# Side-chain replacements in a minibinder against a PRC-barrel protein

The target was the PRC-barrel protein from Thermoplasmatales archaeon E-plasma.

Target sequence: MIEISNMIDMDIYSEKAMLIGKVSDIIIDLETGAIYGILVRESNPALVDGGAPISIPYRWVKAVGDAILLRKFPSRVRIVTGSPN

Starting minibinder: GPKAPLERDLIKHIDDEWDDNPNAPSFFILGYFDEAEVREVRAVLDRAGIPYRIRPGYLLNYPNGNVQIIIVRIRDGERGRALLRPLRARLQ

Backbone model:
């Protein structure tokens, strides 16, 4: 049995075994009572522009063990639509 | 009592659909707010004409993690963050 609190600070890997980041928090949707998303405040800048904070939909989780494995993750996540200037 | 922290950075909720589709499930989370803060945030966003959604949520890694989650379209994220900056300064 895995307590959800044990997911905090776990490493998350994409389906291609690339590290996405560590779990910072778990967001529960109180209307459904289900996990809404996994918050990663410091993401891998090779996958996410600027290493920006992201929320990953829980339905993308394939397995939870010593780490979290996702079924899929985009090759690049764009954050900024405007100039950083 | 302790409050859920105000998120200073935008959080992109990632999904499969096209980012600039107005109905896309990808969005920005502007922050996590209590009930009183939500009223102020709504007033700011309504005045600016920014559409938003509010969802009740719970953050596992914070004491008293009951929050209202305010969500905007990707195209509105930076503008929404900028508009909320004075409010966040007062709430710190």
């Amino acid at each position: 049995m895995i307590e959800i609190s044990n997911m905090i600070d776990m490493d998350i890997y994409s389906e291609k075994a690339m590290l996405i980041g560590k779990v910072s928090d778990i967001i529960i949707d109180l209307e459904t009572g289900a996990i809404y998303g996994i918050l990663v405040r410091e993401s891998n800048p090779a996958l996410v522009d600027g290493g920006a904070p992201i929320s990953i939909p829980y339905r993308w989780v394939k397995a939870v063990g010593d780490a979290i494995l996702l079924r899929k993750f985009p090759s690049r996540v764009r954050i900024v639509t405007g100039s950083p200037n | 009592g302790p409050k859920a922290p105000l998120e200073r950075d935008l959080i992109k909720h990632i999904d499969d659909e096209w980012d600039d589709n107005p109905n896309a499930p990808s969005f920005f989370i502007l922050g996590y707010f209590d009930e009183a803060e939500v009223r102020e945030v709504r007033a700011v966003l309504d005045r600016a004409g920014i559409p938003y959604r509010i969802r009740p949520g719970y953050l596992l890694n914070y004491p008293n993690g009951n929050v209202q989650i305010i969500i905007v379209r990707i195209r509105d994220g930076e503008r929404g963050r900028a508009l909320l900056r004075p409010l966040r300064a007062r709430l710190q």

Every structure and binding outcome described here was predicted by computation rather than measured.

## The binder's first and third strands

The first candidate combined Ile11 to Thr, Ile14 to Leu and Gly57 to Met, which improved predicted affinity for the target. In the binder's third strand, Gly57 had only grazed target Ile28 and Leu30, whereas methionine reached target Ile27, Asp29 and Tyr36, and binder Ile69 also settled against that tyrosine. Thr11 in the first strand and Leu14 in the following loop touched less of the target than their predecessors. Filling the space beside glycine was therefore a plausible source of the gain, although the replacements were not tested separately. This design became the template, the base for subsequent candidates.

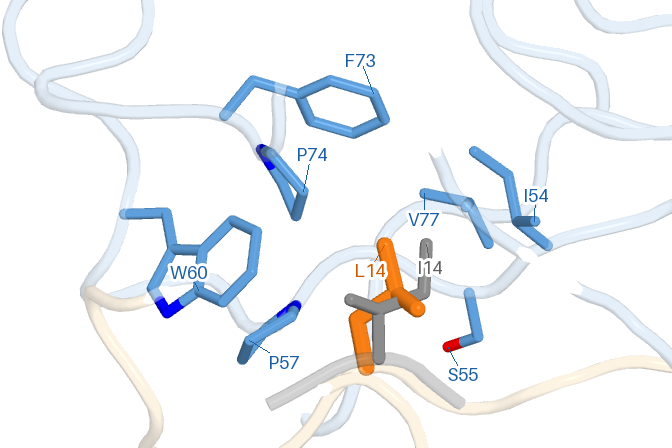
Ile14 to Leu, with the old side chain in gray, the new one in orange, and target residues including Trp60, Phe73 and Val77 in blue. Each close-up shows one of several predicted models, with close polar atoms joined by dashes; some don't hold up in repeat predictions, and the text doesn't count them.

After Thr11 to Val, His13 to Asp and Met57 to Phe, modelled binding deteriorated. His13, in the first strand, had rested against target Tyr36 and Ser55 and hydrogen-bonded to the serine; aspartate bonded to the tyrosine instead and left the serine. Val11 added contact with target Leu39, while Phe57 kept methionine's partners, although binder Ile69 lost target Tyr36.

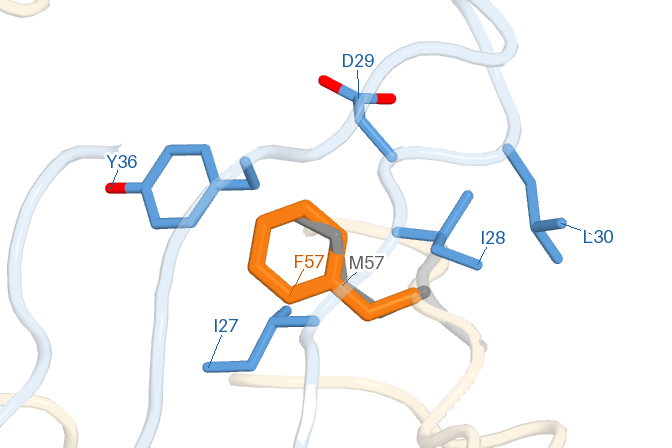
Met57 to Phe beside target Ile27, Asp29 and Tyr36.

With only His13 to Asp and Met57 to Phe, the binder was predicted to engage the target far less strongly than the template did. Its pose shifted, Asp13 found no stable partner, and binder Phe28 parted from target Ile79. The previous candidate differed only in having Val11, so valine appeared to soften the loss in this background, perhaps by steadying the first strand.

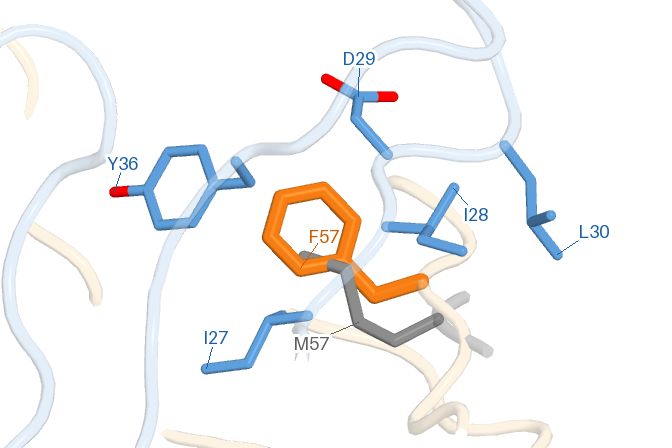
Met57 to Phe with target Ile27 through Leu30 and Tyr36.

Predicted affinity fell sharply for Thr11 to Val, Lys12 to Tyr and Met57 to Phe. Tyr12 preserved the first strand's backbone hydrogen bonds to target Pro53 and Ser55, but not lysine's bond to the backbone of target Arg78. Val11 again reached target Leu39 and Phe57 retained the same neighbours, while binder Glu7 lost its salt bridge to target Arg41 and binder Ile69 left target Tyr36. Keeping His13 was thus not enough to protect a design carrying Phe57.

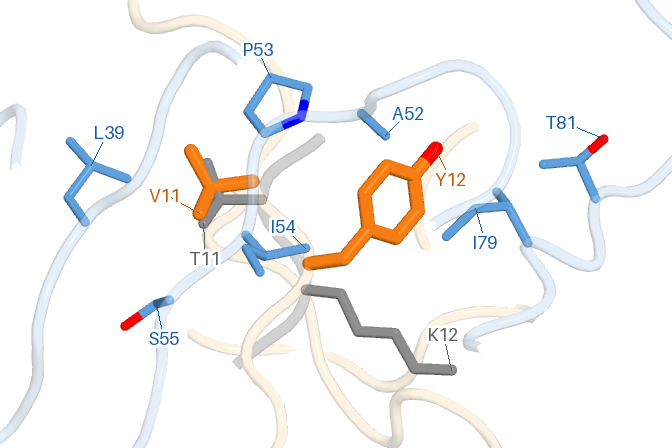
Lys12 to Tyr and Thr11 to Val near target Leu39, Pro53, Ser55 and Ile79.

Combining His13 to Phe, Trp18 to Gln and Asn23 to Tyr greatly weakened computed affinity. Phenylalanine still lay against target Tyr36 and Ser55, but its ring had no polar atom to supply histidine's hydrogen bond. In the following loop, glutamine gave up tryptophan's packing against target Trp60 and Lys72, and position 23 made no lasting contact in either form. Both the missing bond and the missing aromatic surface may have mattered.

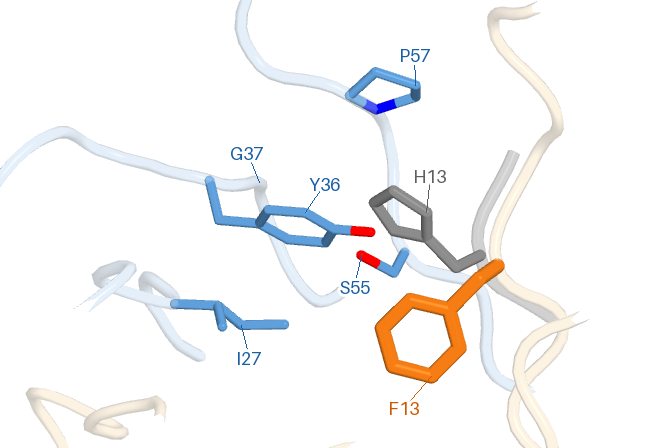
His13 to Phe beside target Tyr36, Ser55 and Pro57.

Expected binding deteriorated severely after Glu7 to Leu, Met57 to Asp and Ile71 to Met. The binder could not be placed reliably, so its new contacts were unknown. In the template, loop residue Glu7 had paired with target Arg41, and fourth-strand Ile71 had only brushed target Tyr36. Leucine could not form that salt bridge, and Asp57 would presumably have put a negative charge beside target Asp29 and the nonpolar target Ile27.

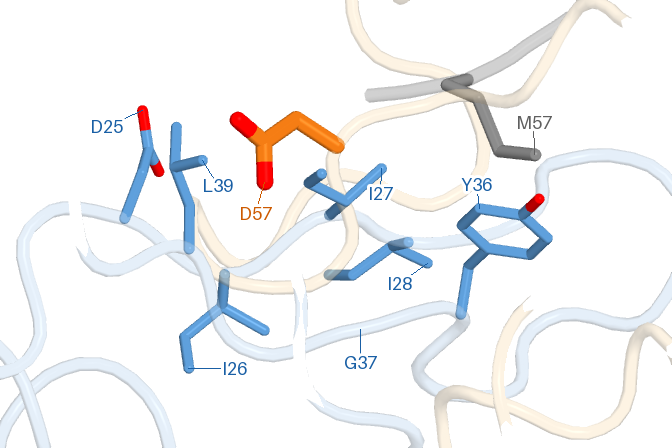
Met57 to Asp, laid onto the template's pose, near target Ile27, Ile28 and Tyr36.

The candidate carrying Ala4 to Glu and His13 to Asp was modelled as binding much more weakly than the template. Loop position 4 had no persistent partner before or after, whereas Asp13 kept only a faint touch on target Tyr36 and Ser55. Binder Asp16 also lost its salt bridge to target Arg59. These changes pointed to the loss of histidine, without excluding an effect of the charge at position 4.

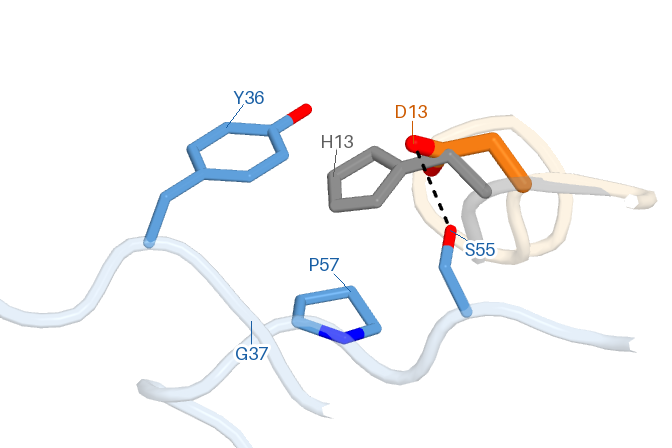
His13 to Asp among target Tyr36, Gly37, Ser55 and Pro57.

## The strands and their adjoining loops

Predicted affinity dropped steeply with Asp9 to Trp, Met57 to Trp and Asn61 to His. In the binder's loops, Trp9 lost aspartate's contact with target Pro53, and His61 lost asparagine's hydrogen bond to the backbone of target Ser24. Trp57 met the same residues as methionine, but the pose shifted, possibly to accommodate its bulk.

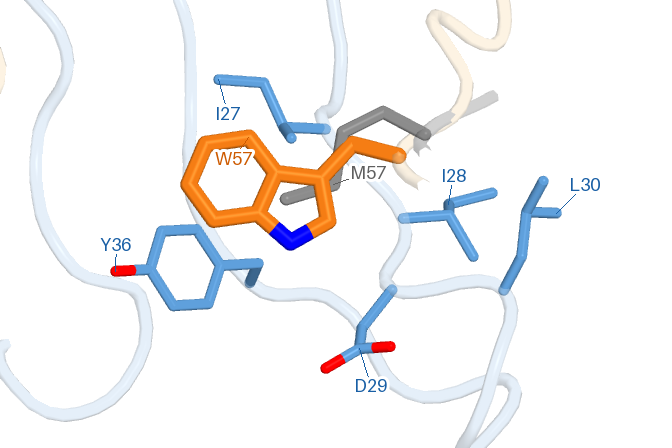
Met57 to Trp beside target Ile27, Asp29 and Tyr36.

Lys12 to Tyr together with Tyr62 to Arg improved predicted affinity. Tyr12 kept the backbone pairing with target Pro53 and Ser55 and the contact with target Ile79, exchanging the hydrogen bond to target Arg78 for packing against target Val77. An aromatic ring plausibly suited this nonpolar patch, although it had not rescued the earlier combination with Val11 and Phe57. Loop residue Arg62, like the tyrosine before it, only skimmed target Asp25, but its opposite charge may have helped. Both replacements were carried forward into the new template.

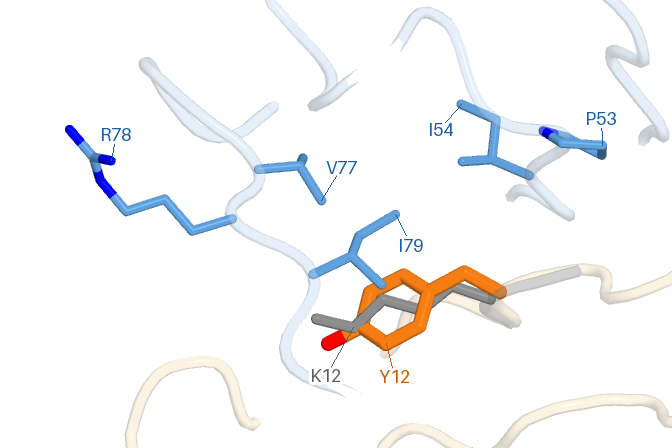
Lys12 to Tyr near target Pro53, Val77, Arg78 and Ile79.

Modelled binding deteriorated after His13 to Asp and Leu60 to Glu. In the loop after the third strand, Leu60 had nestled among target Ile4, Ile26 and Ile28. Glutamate kept the backbone hydrogen bonds to target Asp25 and Ile26 but packed only against target Ile4 and Ser5, as might be expected of a charge avoiding a hydrophobic cluster. Asp13 again bonded to target Tyr36 in place of target Ser55.

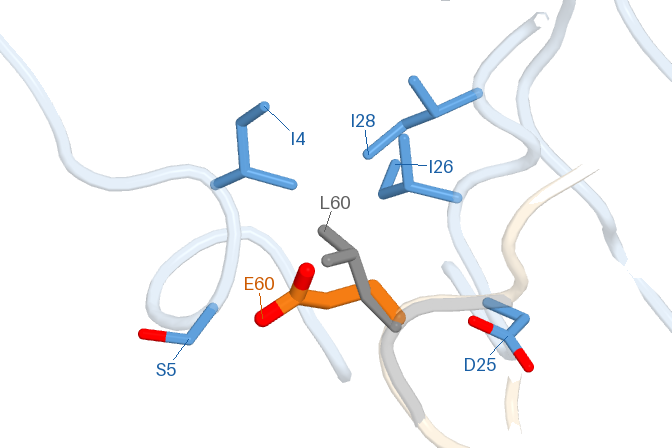
Leu60 to Glu among target Ile4, Ser5, Ile26 and Ile28.

## The surface around target Tyr36

With His13 to Asp and Ile74 to Leu, the binder was predicted to engage the target less strongly than the template did. Asp13 made the same exchange of partners, and Leu74, in the second helix, lost a marginal contact with target Val80 and Thr81. Binder Tyr12 and Phe28 also separated from target Val77 and Ile79, respectively, suggesting a looser hold on that patch.

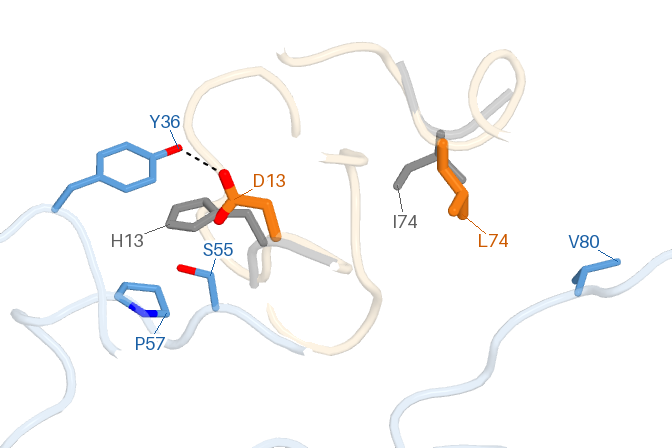
His13 to Asp and Ile74 to Leu with target Tyr36, Ser55, Pro57 and Val80.

Computed affinity went far down for Leu10 to Ile, Met57 to Phe and Ile71 to Arg. First-strand position 10 remained at the fringe of target Pro53, Phe57 kept methionine's neighbours, and Arg71 gained a hydrogen bond to target Tyr36. Against this, binder Tyr12, Phe28 and Leu59 lost their respective contacts with target Val77, Ile79 and Asp25.

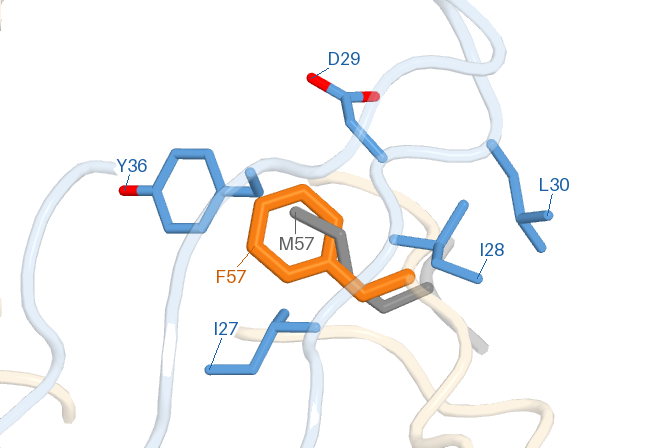
Met57 to Phe near target Ile27, Ile28, Asp29 and Tyr36.

Met57 to Phe and Ile71 to Arg, with Leu10 retained, also greatly weakened predicted affinity. Arg71 again bonded to target Tyr36, and binder Tyr12, Phe28 and Leu59 lost the same packing. The replacement at position 10 was therefore not needed for the decline, and the added hydrogen bond did not prevent it.

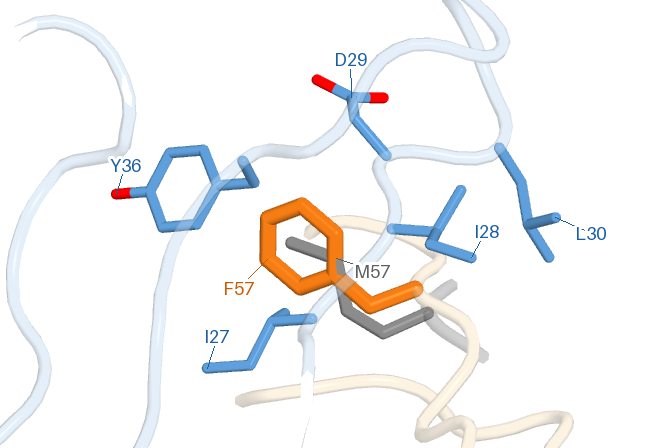
Met57 to Phe alongside target Ile27, Asp29, Leu30 and Tyr36.

After Met57 to Phe and Leu60 to Glu, expected binding deteriorated sharply. The Glu60 side chain withdrew from target Ile26 and Ile28, and the losses at binder Tyr12, Phe28 and Leu59 recurred without Arg71. Phe57 was the common element. Its own partners were unchanged and offered no explanation, but a rigid ring may have seated the binder less well than flexible methionine.

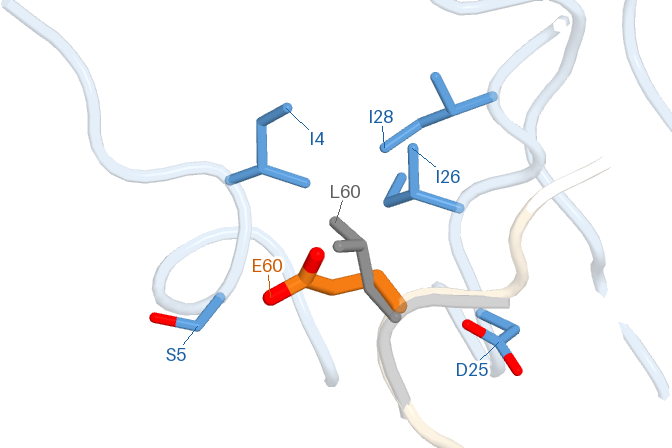
Leu60 to Glu beside target Ile4, Ser5, Asp25, Ile26 and Ile28.

His13 to Asp and Met57 to Phe, now made alongside Tyr12 and Arg62, gave a binder predicted to engage the target far less strongly than the template. Asp13 abandoned target Ser55, Phe57 kept its usual partners, and binder Tyr12, Phe28 and Leu59 once more lost packing. A new salt bridge between binder Glu17 and target Arg59 evidently did not compensate.

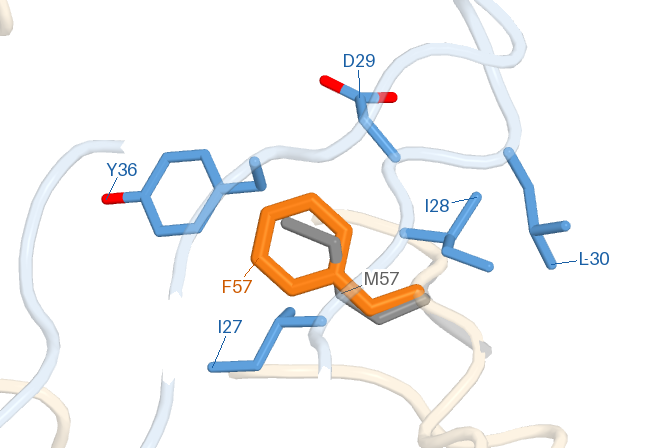
Met57 to Phe with neighbouring target Ile27, Asp29 and Tyr36.

## The edge along target Ser24 to Leu30

Predicted affinity went down with Asp16 to Ser and Leu59 to Ile. Serine removed the loop's salt bridge from position 16 to target Arg59. Third-strand Ile59 still touched target Asp25 and Ile27, but nearby binder Asn61 lost its packing against target Ile8 and Asp25 and its hydrogen bond to target Ser24. The lost charge, or a disturbance from isoleucine's branching close to the backbone, could have been responsible.

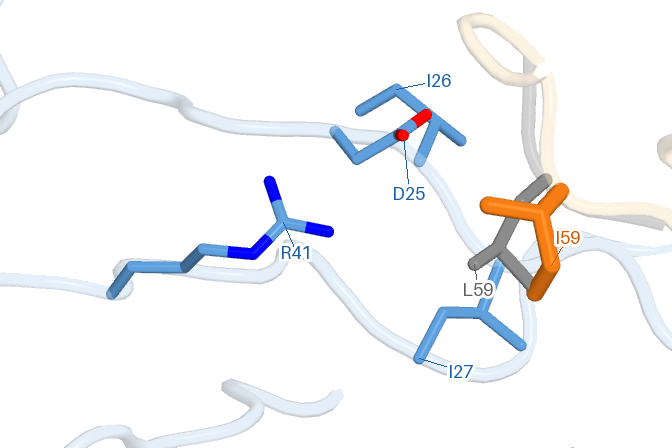
Leu59 to Ile near target Asp25, Ile26, Ile27 and Arg41.

Tyr58 to Phe and Leu60 to Val left computed affinity about as it was, and the template was retained. Both positions kept their backbone hydrogen bonds. Phe58 lay against target Ile28 as well as target Leu30, while Val60 held leucine's partners and added target Ser5. The tyrosine hydroxyl and the extra length of leucine thus seemed dispensable, at least when removed together.

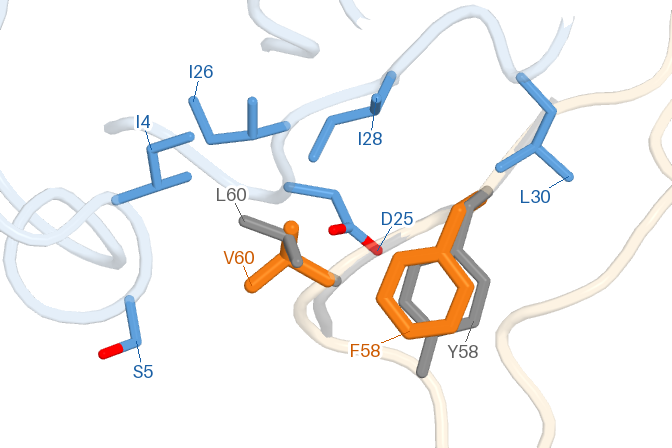
Leu60 to Val and Tyr58 to Phe with target Ile4, Ile26, Ile28 and Leu30.

## The interface as a whole

The best design was the ninth candidate, which carried Thr11, Tyr12, Leu14, Met57 and Arg62. It was predicted to bind better than the starting design, and its interface was modelled with confidence.

Final sequence: GPKAPLERDLTYHLDDEWDDNPNAPSFFILGYFDEAEVREVRAVLDRAGIPYRIRPMYLLNRPNGNVQIIIVRIRDGERGRALLRPLRARLQ

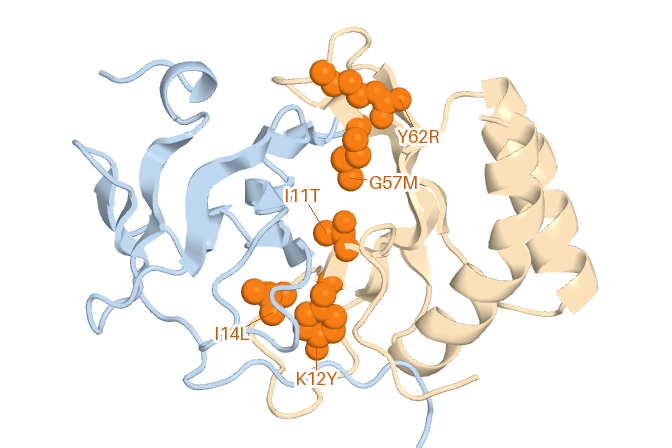
The whole final complex, with the target in pale blue, the binder in pale orange and the side chains that differ from the start as orange spheres.

The predictions favored a binder that paired its backbone with two edges of the target: positions 12 and 14 with target Pro53 and Ser55, and positions 56, 58 and 60 with target Leu30, Ile28 and Ile26. Along the first edge, the preferred design placed an aromatic residue at 12 against target Val77 and Ile79, histidine at 13 to combine packing with a hydrogen bond to target Ser55, and hydrophobic residues at 14 and 18 against target Trp60. Along the second, it had methionine at 57, an aromatic ring at 58, leucine at 60 (with valine apparently tolerated) and asparagine at 61. Complementary charges flanked these contacts, with binder Asp15 and Asp16 facing target Arg59, and binder Arg55 facing target Asp29 and Glu31.

The predictions disfavored every candidate with aspartate or phenylalanine at 13, an aromatic residue or aspartate at 57, glutamate at 60 or arginine at 71, although each of these came with other replacements. Overall, they favored preserving nonpolar packing along both edges over gaining an isolated hydrogen bond or salt bridge.